A glutamine on one helix of the target, a putative cysteine synthase from Sinorhizobium fredii, offers a polar handhold beside a hydrophobic patch. The binder is a helical miniprotein of 116 residues. All structures and binding effects described here are computed, not measured.

The target sequence is: MLHTTVTQLIGQTPVMSIDVPGRNATLVLKIEKNNPGGSMKDRMARSMVIAALQDGRLPPGGTIVESSSGNTGTGLALAALEFGLRFIAVVDHHAAPDKIRMMRALGAEIRYVEGDFREDEVAVVERQRLAAQLGAQLPGALFMNQSDNPANPEGYTGLVDELVAQLPDGIDAFVGCVGTGGSMTGISQRLKRNNPAVRTIAVEPAGSIVFGKPGHPYYQSGTGTPAGDEVGKVLDYGCIDEGVQVTDTQAFETARYIARRKGLLVGGSTGGAIYKALEFIGAGKLTGTVVTTVADGGEKYLGTIFDEEWMAKRRLLDPAIAAQLDGWLFGKARAA

The starting binder is: SPEELFRQAYKYLLLGRFEEALKRLEEVVKENPDHPRALYNIALVHFWQGNTEKSIETFERAIEVDPSNVLYWAWLAFLLYRTGRPEEARKVLEEGLQRFPESERLKELLERLKKE

Folding the sequences together gives this model.
């Protein structure tokens, strides 16, 4: 199909399978890194902006505001360009310079919060407060508020429609990362509406507080809820059968493994989801068609996850992970 | 029903499936040519698809059907200005401000036009 705008390129992403024949399972990867902004967040960004324009909360030529220096910010910058809006991205000084440059290249205005913040805390709260303040005080401005915006999870229902068309034999399980809860909720609710028996498993970093475990620092970006932040209000716990944690080592070594074995560069959160999907398959807890998403690409992590020195300095290397993955992928299920 | 068609159209809009949304919205207008919410959404879809002249025409129709919605006036003026028709945008804003003298959005848009 010949498209005329960038937001028309959002979605219709391919799937790729990894057979696990000794375990009676196929792991299916939905390749959301292929969206024009490089992540699945493009879907929710478009959804949130359209909802606000359609219902009049956002006037013509208005300003959208959001706390994000990552994938949501890129998606909103793209949507703002297409729909004739201004975008203010609220960030802190820990934001990666290349992510800031990307948003500026897409026309975003950058606003910094003040103060010294640890990587793992407090700055998120201040960014949220400034974003809410700007949305309330600037004429014609609106804080998108992704963590409490029903258009966030709604933006992912099209992903499920694509999966159903791509996988006509059905879907037995979905294993997804949980950040704000938008994608986990939108995908899980829609899957269960189609088939109430589908298993839905939410993956968070070890140290994330989404499922009530004690908070501590973690390196996985774009996923989880760190200590000091609130769990996204869009998260529907009722559509999640099980919440599990994945360590940084497990997530990052899996991302490295998939790059070496499949030539697919995936982000850290994707590595975590793949690790847990294979662990459940290897334990016989999941069979059939098991879906996860490649939420973003590994190209963003070449200086971290795919840098041996960066990993070694943080004691994140563990060759036992590759051996575990080999055992799950190529080992046979026990007879009895 | 027109209400079900409108709900279907809304879901398609959020997913960026504008042709499918437009089909449902046009069916609503076919049964009720003076449906202001459907006209508003049709105008937005035309703008989002790059069909700016159709968008302008549809906002003009929306104002004709429901002149009491200040948002239609703001959109029409915005689109006229954006497409290099600032004198027409000014006339729309001046007429809109006669009807909505306290509208901060219309005042702001008019001030932008004066500064150029």
């Amino acid at each position: 199909m010949l498209h005329t705008t960038v937001t028309q390129l959002i979605g219709q992403t391919p799937v790729m399978s990894i057979d696990v024949p000794g375990r009676n399972a196929t792991l299916v990867l939905k390749i959301e890194k292929n969206n024009p902004g490089g992540s699945m967040k493009d879907r929710m960004a478009r959804s949130m902006v359209i909802a606000a324009l359609q219902d009049g909360r956002l006037p013509p030529g208005g300003t959208i505001v959001e706390s994000s220096s990552g994938n949501t910010g890129t998606g909103l910058a793209l949507a703002a360009l297409e729909f004739g809006l201004r975008f203010i991205a609220v960030v802190d000084h820990h934001a990666a310079p290349d992510k800031i440059r990307m948003m500026r290249a897409l026309g975003a205005e950058i606003r910094y919060v003040e103060g010294d913040f640890r990587e793992d805390e407090v700055a998120v709260v201040e960014r949220q407060r400034l974003a809410a303040q700007l949305g309330a005080q600037l004429p014609g401005a609106l804080f998108m508020n992704q963590s409490d915006n029903p258009a966030n999870p709604e933006g992912y229902t099209g992903l499920v429609d694509e999966l159903v068309a791509q996988l006509p034999d059905g879907i037995d399980a979905f294993v997804g990362c949980v950040g704000t809860g938008g994608s986990m909720t939108g995908i899980s609710q829609r899957l269960k509406r189609n088939n109430p028996a589908v298993r839905t498993i939410a993956v968070e970093p070890a140290g994330s507080i989404v499922f009530g475990k004690p908070g501590h620092p973690y390196y996985q970006s774009g996923t989880g809820t760190p200590a000091g932040d609130e769990v996204g209000k869009v998260l529907d716990y009722g559509c999640i059968d099980e919440g599990v944690q994945v360590t940084d080592t497990q997530a990052f070594e899996t991302a490295r493994y998939i790059a070496r074995r499949k030539g697919l560069l995936v982000g850290g959160s994707t590595g975590g989801a793949i690790y847990k999907a294979l662990e459940f398959i290897g334990a016989g807890k999941l069979t059939g068609t098991v879906v996860t998403t490649v939420a973003d690409g590994g190209e963003k992590y070449l200086g971290t996850i795919f840098d041996e020195e960066w990993m070694a300095k943080r004691r994140l290397l563990d060759p036992a992970i590759a051996a575990q993955l080999d055992g799950w992928l190529f080992g046979k299920a026990r007879a009895a | 029903s027109p209400e079900e068609l409108f709900r279907q159209a809304y879901k398609y809009l959020l997913l960026g499936r504008f042709e499918e949304a437009l089909k449902r919205l046009e069916e609503v207008v076919k049964e009720n040519p003076d449906h202001p919410r459907a006209l508003y959404n049709i105008a937005l879809v035309h703008f989002w698809q790059g069909n700016t002249e159709k968008s302008i025409e549809t906002f003009e129709r929306a104002i004709e059907v429901d002149p009491s919605n200040v948002l239609y006036w703001a959109w029409l003026a915005f689109l006229l200005y954006r497409t290099g028709r600032p004198e027409e945008a000014r006339k729309v804003l001046e007429e809109g401000l006669q009807r909505f003298p306290e509208s901060e959005r219309l005042k702001e848009l008019l001030e932008r036009l004066k500064k150029e």

That glutamine, target Gln54, accepts packing from binder Tyr10 and Tyr40 and hydrogen-bonds with Asn41. Binder Leu14, Phe18 and Trp48 cover the patch formed by target Ile50, Leu53 and Phe83, while the binder's fifth helix rests on the loop around target Pro60. Each round edits the incumbent, the best design so far, and is compared with it.

Introduce L15M and W75Y, and what you get is a predicted decline in binding. In the first helix, binder Met15 keeps the backbone hydrogen bond to target Arg46 but trades Gly155 and Gly158 for Thr157. In the fifth, the smaller Tyr75 reaches target Pro60 but no longer Leu53, and binder Asn41 also loses its hydrogen bond to Gln54. Thinner hydrophobic cover may be the cost, though neither edit is isolated. Both are dropped.

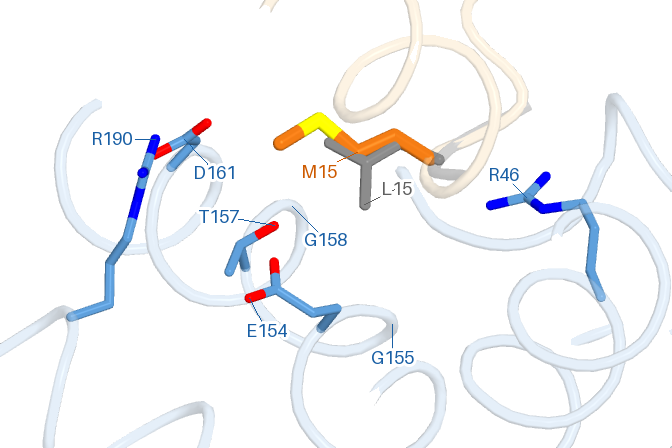
L15M is shown with the old side chain in gray, the new one in orange, and target residues including Arg46, Thr157 and Gly158 in blue. These views use one predicted model apiece and draw its polar contacts as dashes; the text follows the consensus of the predictions, so the two can differ.

With L15M and V28A in place, the binder is predicted to hold the target about as before. Met15 retains only its backbone bond to target Arg46, and position 28, in the second helix, has no steady contact either way. New contacts from binder Gln49 to target Thr4 and from Phe78 to Gly84 may offset the lost packing. The starting design remains the incumbent.

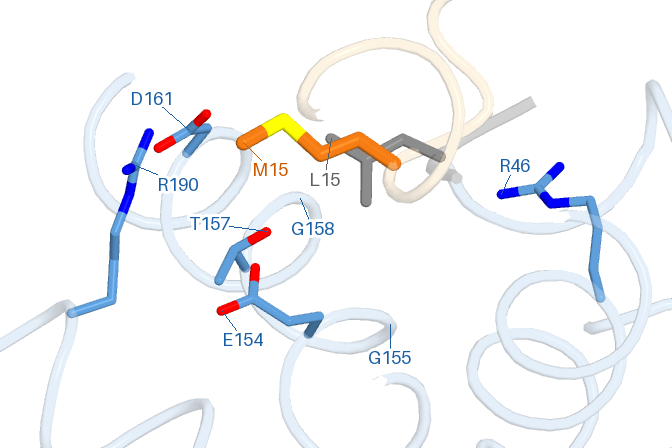
L15M appears beside target Arg46, Gly155 and Gly158.

Judged against the incumbent, K11Q with L15M confers slightly improved predicted binding. Lys11 packs against target Glu154 and forms a salt bridge with it, whereas Gln11 has no lasting partner. Met15 now lies against target Thr157 and Gly158, still bonded to Arg46. An exposed salt bridge often earns little, since both charges must shed water, which may make this one expendable. Both edits are carried forward.

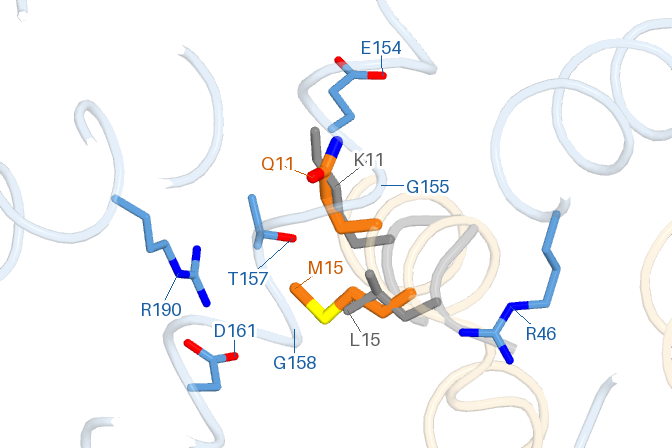
K11Q and L15M are drawn with target Arg46, Glu154, Thr157 and Gly158.

As a result of Q11K and L71V, predicted affinity decreases. Lys11 recovers the salt bridge to target Glu154, but the shorter Val71 gives up leucine's glancing contact with target Gly56, Pro59 and Pro60. Even a light touch on this loop may matter, although either edit could be responsible. The incumbent stays.

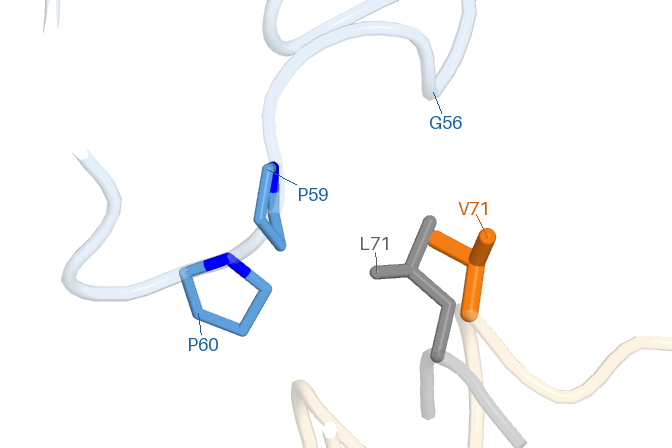
L71V is shown near target Gly56, Pro59 and Pro60.

Next to the incumbent, the variant with Q11K and R82K is predicted to bind slightly worse. Neither binder position engages the target steadily, before or after. Binder Arg105 and Arg112 even gain hydrogen bonds to the backbone of target Gly56 and Gly61, so the contacts do not explain the decline. Neither edit is kept.

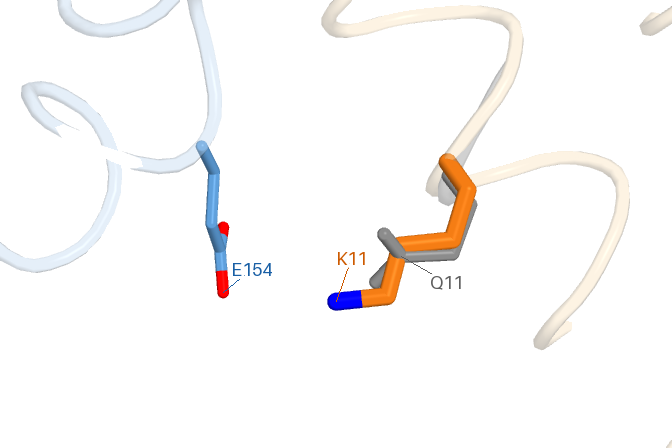
Q11K is shown with target Glu154.

Introduce Q11K and Q49L, and the result is a slight decline in modelled binding. Lys11 again finds no steady partner, and Leu49, in the third helix, only grazes target Thr4 and Gln8, as the glutamine does. Binder Leu13 replaces Tyr10 against target Gln54, while Leu14 reaches Ala151 and Trp48 gains a backbone bond to Gln8. This reshuffling offers no clear cause, and the incumbent stands.

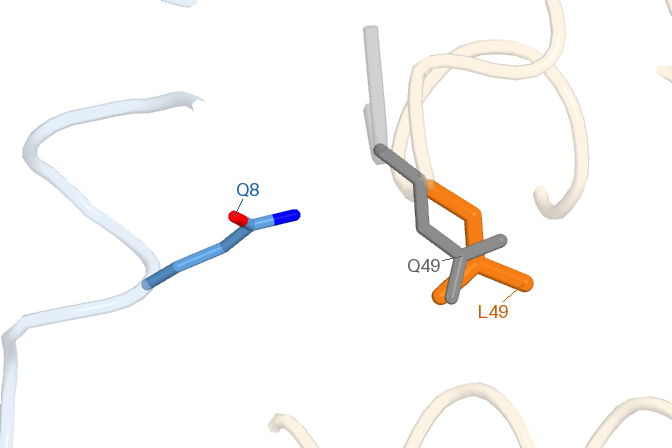
Q49L appears next to target Gln8.

Once F78W and L113R are made, the binder is expected to grip slightly more tightly. Trp78 covers target Pro60, Gly61 and Gly84, just as phenylalanine does; glycines leave the backbone open to a flat ring. Position 113, in the seventh helix, stays off the target, and binder Arg17 loses a salt bridge to target Asp161. The contacts leave the small gain unexplained, but both edits join the incumbent.

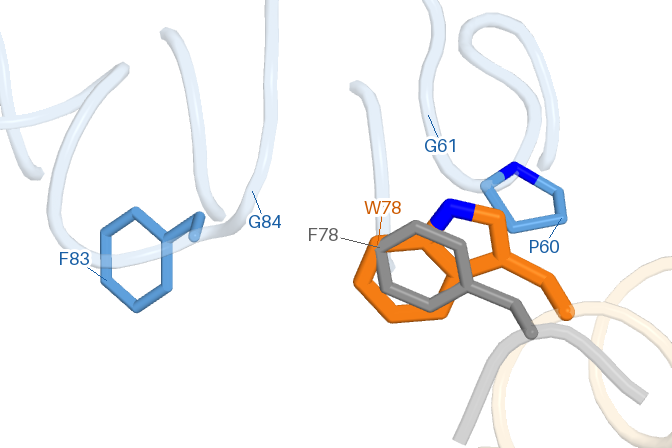
F78W is drawn with target Pro60, Gly61, Phe83 and Gly84.

Judged against the incumbent, Q11K, W78Y and R113L together confer diminished predicted binding. Lys11 pairs with target Glu154, and Leu113 makes no steady contact. Tyr78 still rests on target Pro60 and Gly61 but exchanges packing on Gly84 for a hydrogen bond to its backbone. That bond may not repay the cost of stripping water from the hydroxyl, though the blame cannot be apportioned. All three edits are discarded.

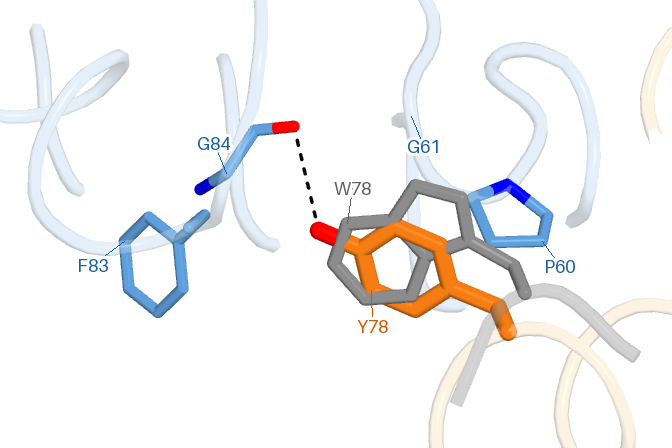
W78Y is shown among target Pro60, Gly61, Phe83 and Gly84.

As a result of M15D, computed affinity roughly holds. The bond to target Arg46 survives, as it uses the binder's backbone. Asp15 exchanges packing on target Thr157 and Gly158 for a hydrogen bond to the Gly158 backbone, and binder Gln11 picks up Thr157. The new carboxylate also sits near target Asp161, so repulsion may cancel the gains. Met15 stays.

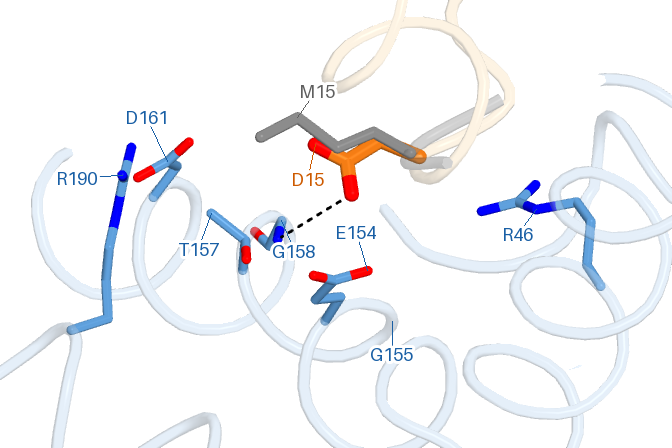
M15D appears with target Arg46, Thr157, Gly158 and Asp161.

Next to the incumbent, the F47Y variant is predicted to bind about equally well. Phe47, in the third helix, only brushes target Phe83, and tyrosine loses that touch. Elsewhere, binder Asn41 lets go of target Gln54 as Leu44 settles against it, and Arg17 regains Asp161. Position 47 seems peripheral, and the edit is not retained.

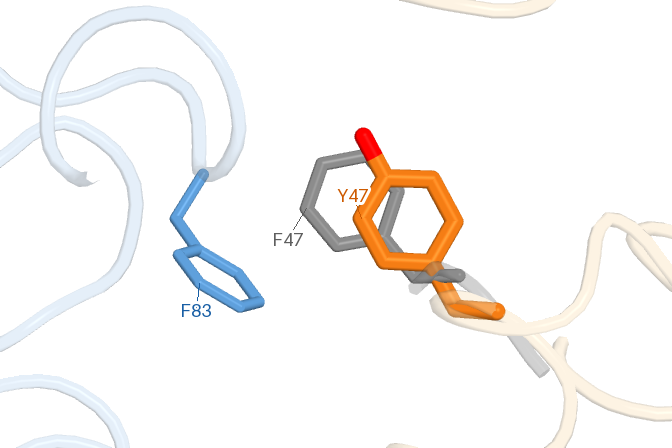
F47Y is shown beside target Phe83.

Introduce Q11R and M15R, and you get a decline in predicted binding. Arg11, like glutamine, has no steady partner. Arg15 keeps contact with target Arg46 and Gly158, hydrogen-bonds to Thr157 and forms a salt bridge with Asp161, but it also approaches target Arg190. Because this surface carries both charges, repulsion may undercut the attraction, although Q11R could contribute too. The incumbent is unchanged.

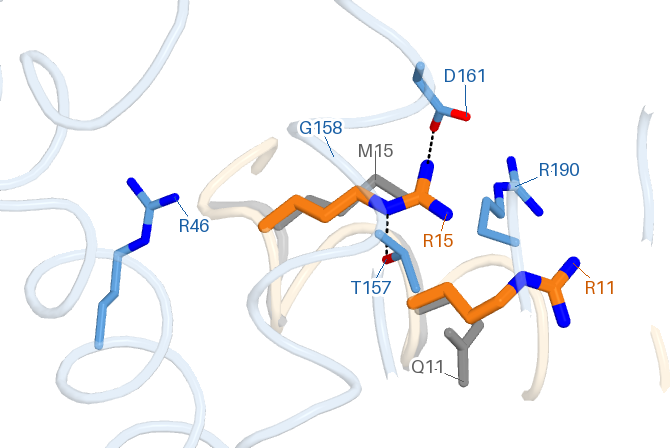
M15R and Q11R are drawn with target Arg46, Thr157, Asp161 and Arg190.

Once W78F is made, the modelled binder holds the target much as before. The smaller ring covers the same target residues, Pro60, Gly61 and Gly84, while contacts elsewhere come and go. Tryptophan's extra bulk therefore seems to add little, though Trp78 remains in the incumbent.

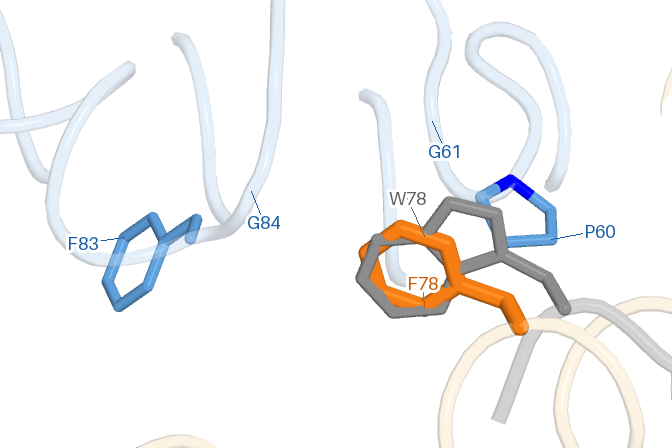
W78F appears against target Pro60, Gly61, Phe83 and Gly84.

Judged against the incumbent, W48F with W78F confers improved predicted binding. Since W78F alone changes little, W48F is the likely source. Phe48, in the third helix, meets target Ile50, Leu53 and Phe83, as tryptophan does. Binder Tyr40 and Asn41 stop packing on target Gln54, but Tyr40 gains a bond to its backbone, Leu44 packs against it, and Arg17 pairs with target Asp161. The smaller ring perhaps lets the helix seat more comfortably. Both edits are carried forward.

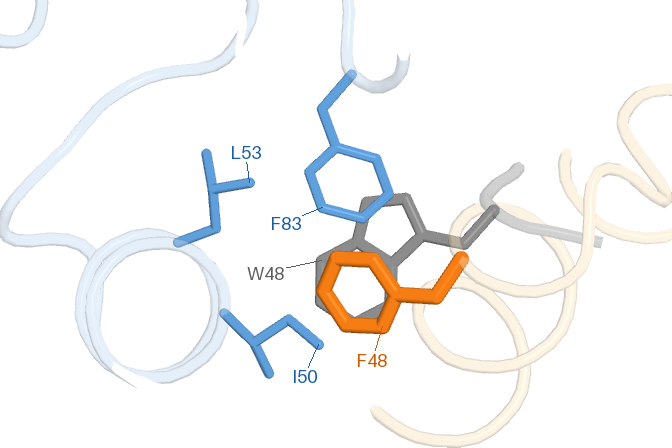
W48F is shown with target Ile50, Leu53 and Phe83.

After Q11K and R113L, predicted affinity holds about level. Lys11 restores packing and a salt bridge with target Glu154, while position 113 remains out of contact. Once more, a variant with that bridge shows no net gain, and the incumbent stays.

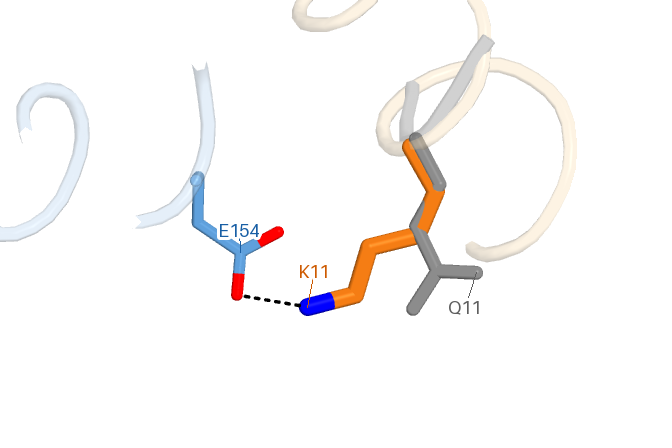
Q11K is drawn beside target Glu154.

The best design overall carries K11Q, L15M, W48F and L113R. It is predicted to bind far better than the start, with a confidently modelled interface.

Its sequence is: SPEELFRQAYQYLLMGRFEEALKRLEEVVKENPDHPRALYNIALVHFFQGNTEKSIETFERAIEVDPSNVLYWAWLAFLLYRTGRPEEARKVLEEGLQRFPESERLKELLERRKKE

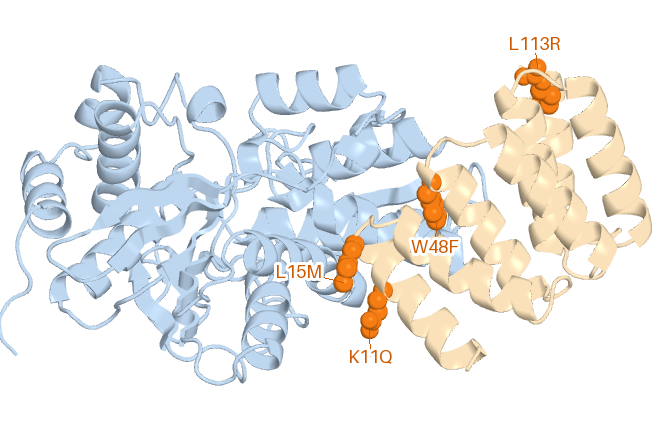
The final complex shows the target in pale blue and the binder in pale orange, with side chains that differ from the start as orange spheres.

The predictions favor a binder that covers target Ile50, Leu53 and Phe83 with well-fitted hydrophobic side chains: Leu14, Phe18, Trp75 and, at position 48, phenylalanine over tryptophan. Around target Gln54, they favor hydrogen bonds from binder Tyr40 and Asn41, flanked by packing from Tyr10 and Leu44. The target's Pro60 loop takes flat rings, with Trp75 joined by either phenylalanine or tryptophan at binder position 78.

At the edge, binder position 15 bonds to target Arg46 with every side chain tried; methionine serves, and aspartate does about as well. Neutral glutamine suffices at position 11. The predictions discourage tyrosine at 75 or 78, valine at 71 and paired arginines at 11 and 15, though none of these edits is tested alone. Above all, they favor a good fit on the hydrophobic patch over extra salt bridges at its rim.